Redesigning a minibinder against a nucleotidyl transferase domain

An aspartate on a beta strand marks this site, with other acidic residues nearby and helices carrying arginines and hydrophobic side chains around it. The target is a polymerase nucleotidyl transferase domain-containing protein from Verrucomicrobiota, possibly just one domain of it. Every structure and outcome here is a computational prediction, and none comes from an assay.

Target sequence: MHRTHHNRRRPRANRRLPLRLWHPDVPGPLWNGTKRVRSKQISAYCRVVARESQPQRIILFGSYAAGSATPESDVDLIVVMPFQGSPTDQVVKIRGRAEAPFPMDLLVWKPGRMRRQDSFTRSVLREGKVMYEARHA

Starting minibinder, 82 residues: DEERERKRAALYRFRGFLDRKERRLRRGSSEEERARMAERLAAKLEEEFPEVARRVDYAPGDVFDIIAQARAAVRELLEALQ

Predicted complex (target, then binder):
């Protein structure tokens, strides 16, 4: 028997925290694409990420931030936090602790990445919306 | 073993990302939208998928050419992980 289930599935601890919506060889999450994602759903997801991963900041960018999203648009998020290892591994960790119920692209940035002067960084800082920011004493 | 599954899952997720972006752009997109997507894709490849990035030639081509090359590279990497 192939061990497609060999990693530990997260137990269903809370119906509001979706389980993983897809596995290898499955297209992204099934949603019918007739309506764009509501801002309330995006905010709720960001609160779960904030709780589970304790980032410094979560920034919404792209078409949802610009107000031009369509039902086919991804929700585009940047999670700003320190981490070790590759960004890819960190994204997998964040997604594993907070399953998205909608199509999403998630980037993770180290805090210093935000100070770079390249055009993508400037675009995010100019046009993005801060969805969460950690408090400071 | 667990690391291999994480890498495989990330590559499948990235394939889905490429498919969705291509479908969106092909329904109608401006040169500006395509240029922004190319910049975003280049950043994502370099930061998150260096093995895919090494297989992509960014020289004169549109975002659809970059997507096609990235998709082919993902296919090769997924085959290597089986």
């Amino acid at each position: 028997m192939h061990r497609t289930h060999h990693n530990r599935r997260r137990p269903r601890a809370n119906r509001r925290l979706p389980l993983r919506l897809w596995h290898p060889d499955v297209p992204g999450p099934l949603w019918n694409g007739t309506k764009r994602v509501r801002s309330k759903q995006i905010s709720a997801y960001c609160r779960v990420v904030a709780r589970e991963s304790q980032p410094q900041r979560i920034i919404l960018f792209g078409s949802y931030a610009a107000g031009s999203a369509t039902p086919e648009s991804d929700v585009d998020l940047i999670v700003v936090m320190p981490f070790q290892g590759s960004p890819t591994d960190q994204v997998v960790k964040i997604r594993g602790r907070a399953e998205a119920p909608f199509p999403m692209d998630l980037l993770v940035w180290k805090p210093g990445r935000m100070r770079r002067q390249d055009s993508f960084t400037r675009s995010v800082l100019r046009e993005g919306k801060v969805m969460y920011e950690a408090r400071h004493a | 073993d667990e690391e291999r599954e994480r890498k495989r899952a990330a590559l499948y997720r990235f394939r889905g990302f490429l498919d969705r972006k291509e479908r969106r752009l092909r329904r109608g997109s401006s040169e500006e939208e395509r240029a922004r997507m190319a910049e975003r894709l280049a950043a994502k490849l370099e930061e998150e998928f260096p093995e895919v990035a090494r297989r992509v030639d960014y020289a004169p081509g549109d975002v659809f050419d970059i997507i096609a090359q990235a998709r082919a590279a993902v296919r090769e990497l997924l085959e290597a992980l089986q």

Each trial makes one substitution in the template, meaning the best binder so far, and is compared with that template.

Trial 1. F17M replaces an aromatic ring in the binder's first helix with a flexible side chain. The starting design cannot be placed reliably on the target, so F17 has no contacts to describe. Predicted affinity is higher, and F17M enters the template. M17 rests against target D105, perhaps because methionine can bend to fit where a rigid ring cannot.

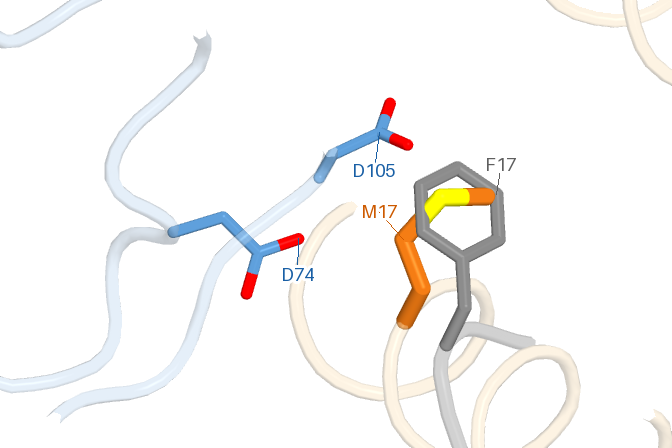
F17M near target D74 and D105, with the old side chain in gray, the new one in orange and target residues in blue. Only one of the repeated predictions is pictured each time, with dashes for its possible hydrogen bonds; the text counts only contacts that most of the models share.

Trial 2. R8H changes a first-helix arginine that makes no consistent contact with the target. Computed binding is essentially unchanged, and the template keeps R8. Histidine finds no steady partner either, as suits a position outside the interface.

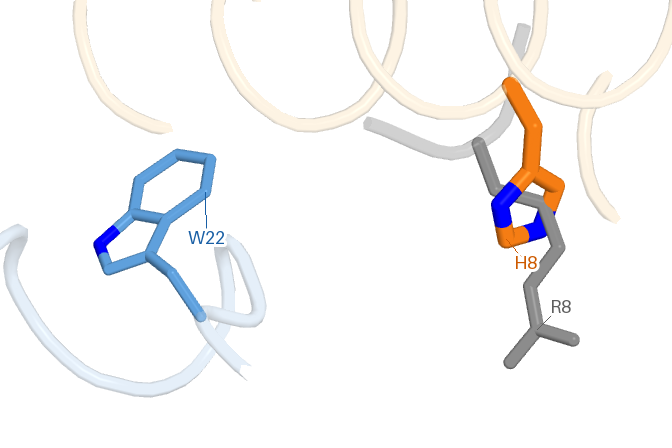
R8H shown with target W22.

Trial 3. E39V removes a glutamate in the binder's second helix that hydrogen-bonds to target S119. The predicted effect is positive, so V39 is carried forward. Valine only grazes target S119 and F120. The gain may come from removing a charge beside a hydrophobic ring, since a surface hydrogen bond often does little to repay the water a carboxylate must shed.

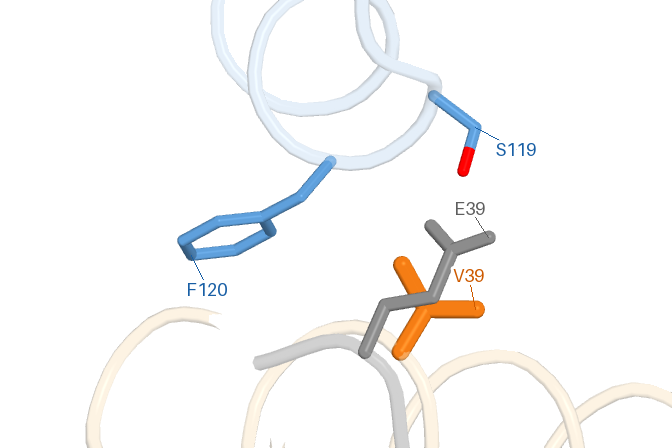
E39V beside target S119 and F120.

Trial 4. E47I puts a hydrophobic residue in place of a second-helix glutamate, which lies against target R113 and forms salt bridges with R113 and R116. Computed binding goes down sharply, and E47 stays. The variant has no dependable docked position. Isoleucine cannot balance the arginines' positive charge, which suggests that these salt bridges help anchor the helix.

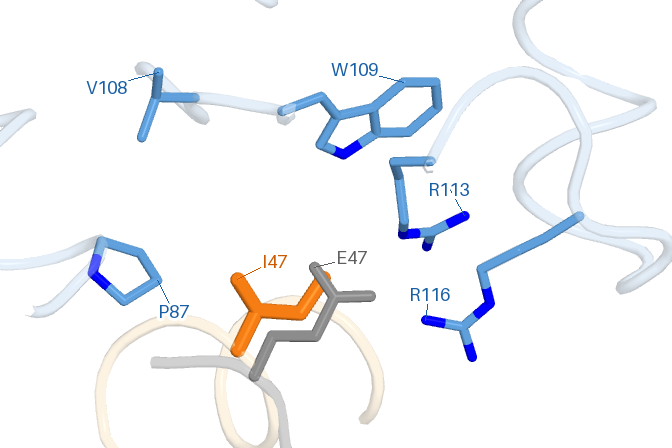
E47I among target P87, V108, W109, R113 and R116.

Trial 5. R20K exchanges one positive side chain for another in the first helix. Binder R20 sits against target D74 and P103 and makes a salt bridge with D74. Predicted affinity is much lower, leaving the template as it was. With lysine, the binder's placement becomes uncertain. Charge alone is evidently not enough: arginine's flat guanidinium group probably provides reach, packing and hydrogen-bond geometry that an amine cannot match.

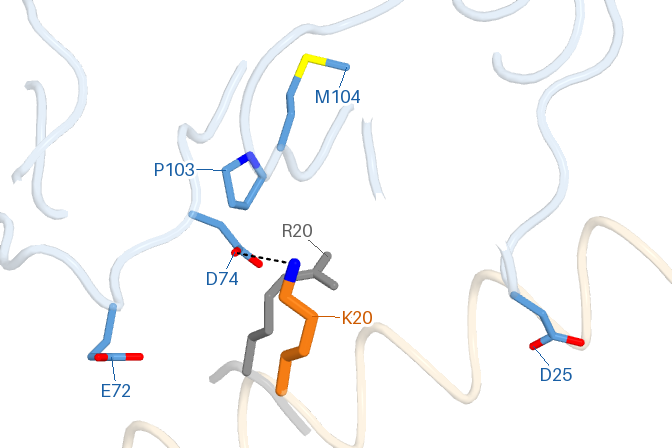
R20K with target D25, E72, D74, P103 and M104.

Trial 6. R8S returns to the first-helix arginine that has no regular target partner. The predicted effect is negative, and serine is not adopted. S8 also stays clear of the target, so contacts do not explain the loss. Serine's weak preference for helices may contribute, although histidine, itself a modest helix former, is tolerated here.

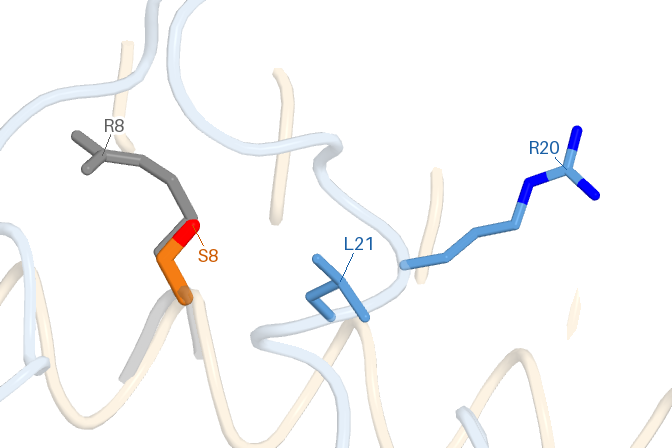
R8S shown with the target's R20 and L21.

Trial 7. E48T shortens a second-helix residue whose link to target T88 is a backbone hydrogen bond. Computed binding goes down steeply, so the template retains E48. Threonine preserves that bond and adds packing against T88, but the interface shifts elsewhere. Binder R6 loses its salt bridge with target D89, binder E3 approaches that same negative charge, and binder R40 stops packing against target D76. These changes may outweigh new contacts from binder K21 and K44 to target D105.

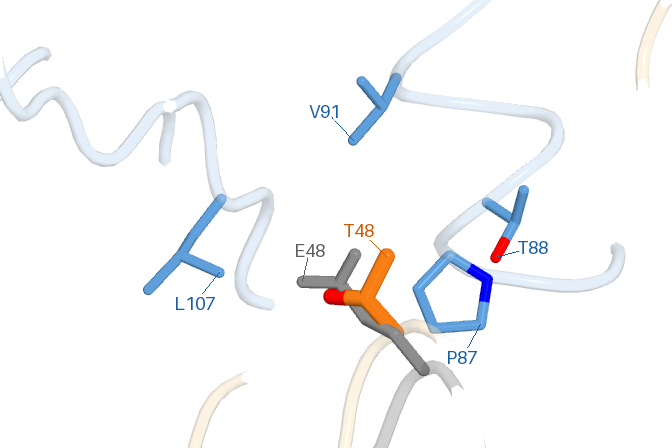
E48T near target P87, T88, V91 and L107.

Trial 8. R36E reverses the charge of a second-helix residue that forms a salt bridge with target E127. Predicted affinity is lower, and the substitution is dropped. E36 merely brushes target S123. The likely cost is the lost ion pair, with an acid now occupying a position near the target's own glutamate.

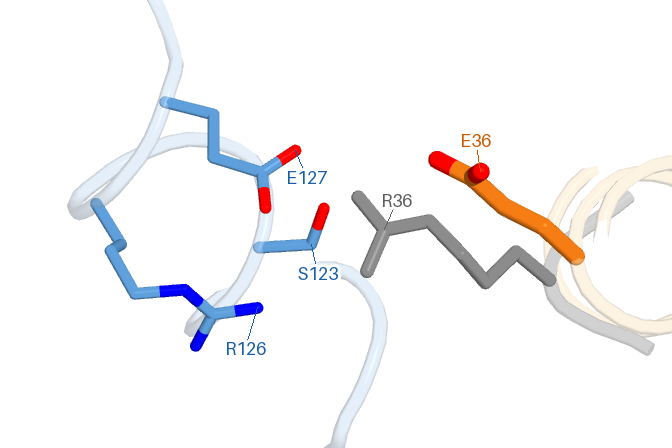
R36E with target S123, R126 and E127.

Trial 9. K21Q neutralizes a first-helix lysine that forms salt bridges with target D74 and D76. The predicted effect is strongly negative, and K21 remains. No trustworthy arrangement of the complex emerges. Glutamine can donate hydrogen bonds, but these neighboring aspartates appear to need a full positive charge.

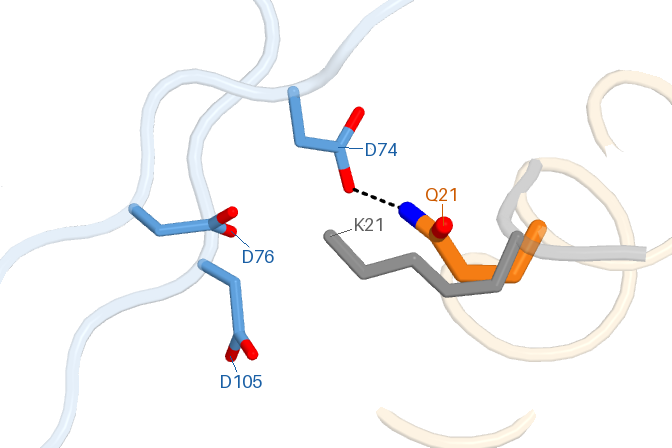
K21Q by target D74, D76 and D105.

Trial 10. R13Y replaces a first-helix arginine that lies against target P24 and R95, bringing like charges together. Computed binding goes up, and Y13 joins M17 and V39 in the template. The tyrosine settles against target V92 and R95, plausibly replacing repulsion with favorable contact between a ring and an arginine. Binder R6 and A9 gain packing against target D89 and V92, respectively. Less favorably, binder E48 loses its backbone hydrogen bond to target T88, and binder D19 nears the similarly charged target D25.

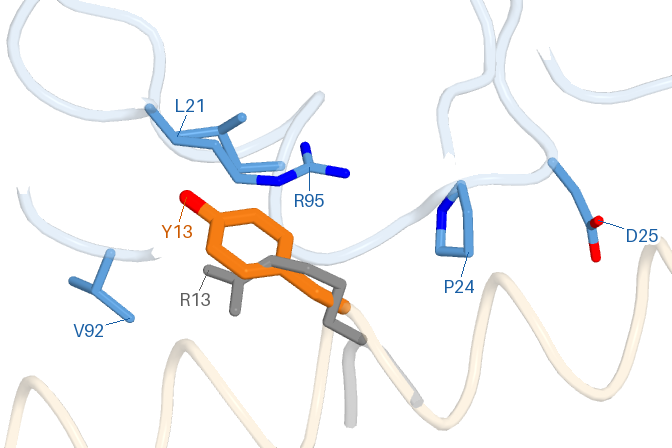
R13Y among target L21, P24, D25, V92 and R95.

Trial 11. E47I is tried again, now on the template containing Y13, where binder E47 still pairs with target R113 and R116. Predicted affinity is far lower, and the glutamate is kept. Once more the binder has no reliable placement. The improvement in the first helix apparently cannot make up for losing these salt bridges on the second.

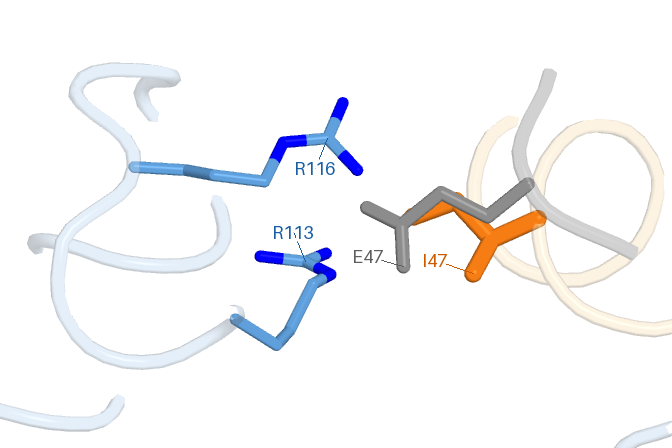
E47I facing target R113 and R116.

Trial 12. K44R enlarges a second-helix lysine that forms a salt bridge with target D105. Computed binding goes down, so K44 stays. Arginine maintains the bridge and reaches target L107, while binder K21 gains contact with D105. However, binder R6 loses packing against target D89 and V92, and binder A9 leaves V92. The bulkier side chain may shift the binder enough to loosen the start of its first helix.

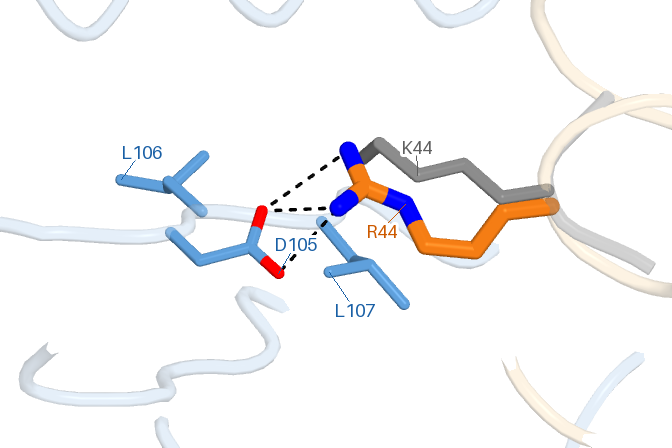
R44 and the original lysine of K44R beside target D105, L106 and L107.

Trial 13. G16A adds a methyl group to a first-helix glycine that lightly touches target P24. The predicted effect is positive, and A16 becomes part of the template. Alanine has no persistent target contact, so the benefit is probably indirect: it favors a helix much more than glycine does. Binder R24 also gains a hydrogen bond to target T70, and binder D19 no longer sits close to target D25.

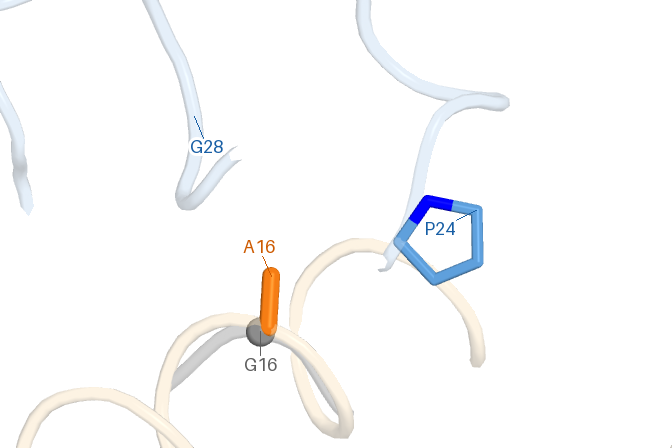
G16A near target P24 and G28.

Trial 14. R40H alters a second-helix arginine that packs against target F61, D76 and F120 and forms salt bridges with D76 and D105. Predicted affinity is lower, and the template keeps R40. Histidine still touches both phenylalanines and hydrogen-bonds to D105, but, being shorter and mostly neutral, it makes no salt bridge. That probably explains the decline, along with lost packing of binder A9 on target V92 and binder Y12 on target W22. A new bridge from binder K21 to D105 does not compensate.

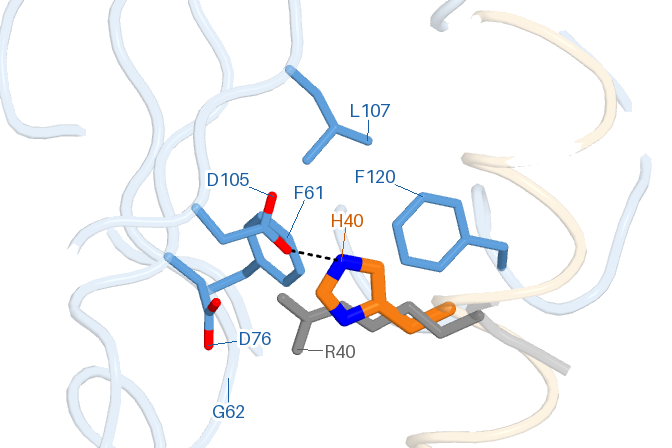
R40H among target F61, G62, D76, D105, L107 and F120.

Trial 15. Y12L swaps a first-helix tyrosine, which rests on target W22, for an aliphatic residue. Computed binding goes down by a large margin, and Y12 is retained. Leucine contacts target P24 instead. Other contacts along the helix disappear, including binder A9 with target V92 and binder R24 with target T70. The aromatic pairing with W22 may therefore help position the whole helix.

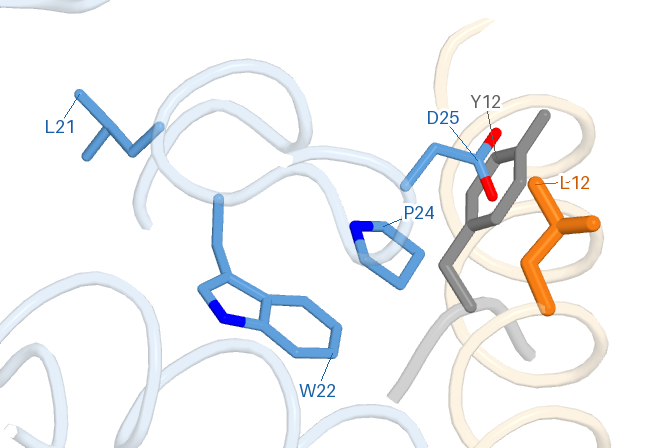
Y12L with target L21, W22, P24 and D25.

Trial 16. E48Y places a large ring where the second-helix glutamate lies against target T88. The predicted effect is negative, so E48 stays. Tyrosine nestles against target P87, V91 and L107 and hydrogen-bonds to the backbone of V108, and binder K44 also reaches L107. Yet binder R6, Y12 and K21 lose packing against target D89, W22 and D74, respectively. As with threonine here, a local gain seems to come at the expense of the fit elsewhere.

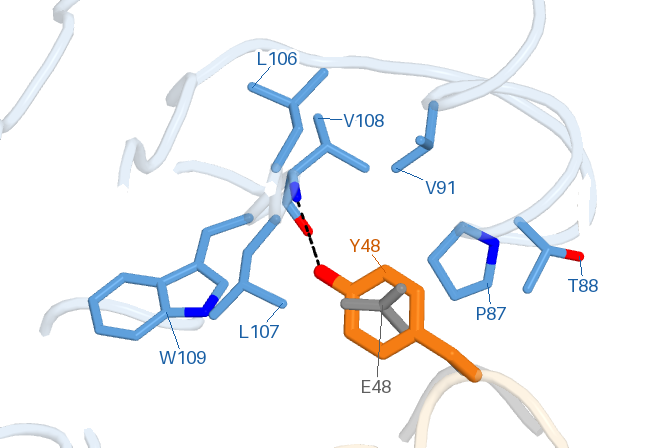
E48Y among target P87, T88, V91, L106, L107, V108 and W109.

The best design is the template from trial 13, carrying F17M, E39V, R13Y and G16A. Its predicted binding is far better than that of the starting design, and its interface is modelled with confidence.

Final sequence: DEERERKRAALYYFRAMLDRKERRLRRGSSEEERARMAVRLAAKLEEEFPEVARRVDYAPGDVFDIIAQARAAVRELLEALQ

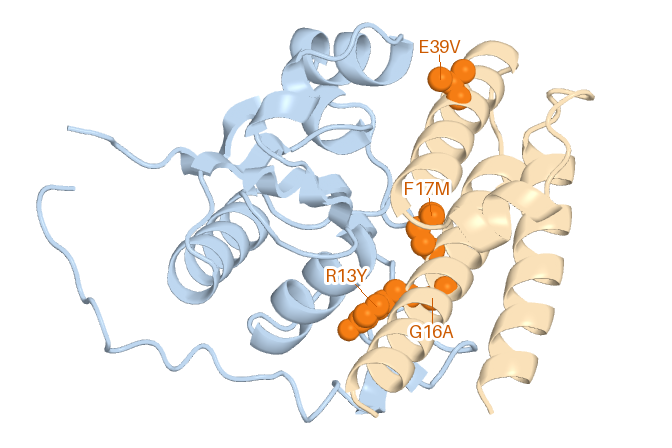
The final complex, with the target in pale blue, the binder in pale orange and side chains that differ from the start as orange spheres.

The predictions favor a binder that meets the target's acidic cluster of D74, D76 and D105 with positive side chains of particular shapes: arginine at binder positions 20 and 40, and lysine at 21 and 44. Around that cluster, they favor glutamate at 47 for target R113 and R116, arginine at 36 for target E127, and glutamate at 48 beside target T88. Binder R6 and R27 add modelled salt bridges to target D89 and E72, though neither position is varied here.

Among uncharged residues, the predictions prefer tyrosine at binder position 12 against target W22, tyrosine at 13 against target R95, methionine at 17 over target D105, valine at 39 near target F120, and helix-supporting alanine at 16. They argue against neutralizing or reversing the tested salt bridges, treating lysine and arginine as interchangeable, placing serine at binder position 8, and adding local contacts that cost the first helix its packing.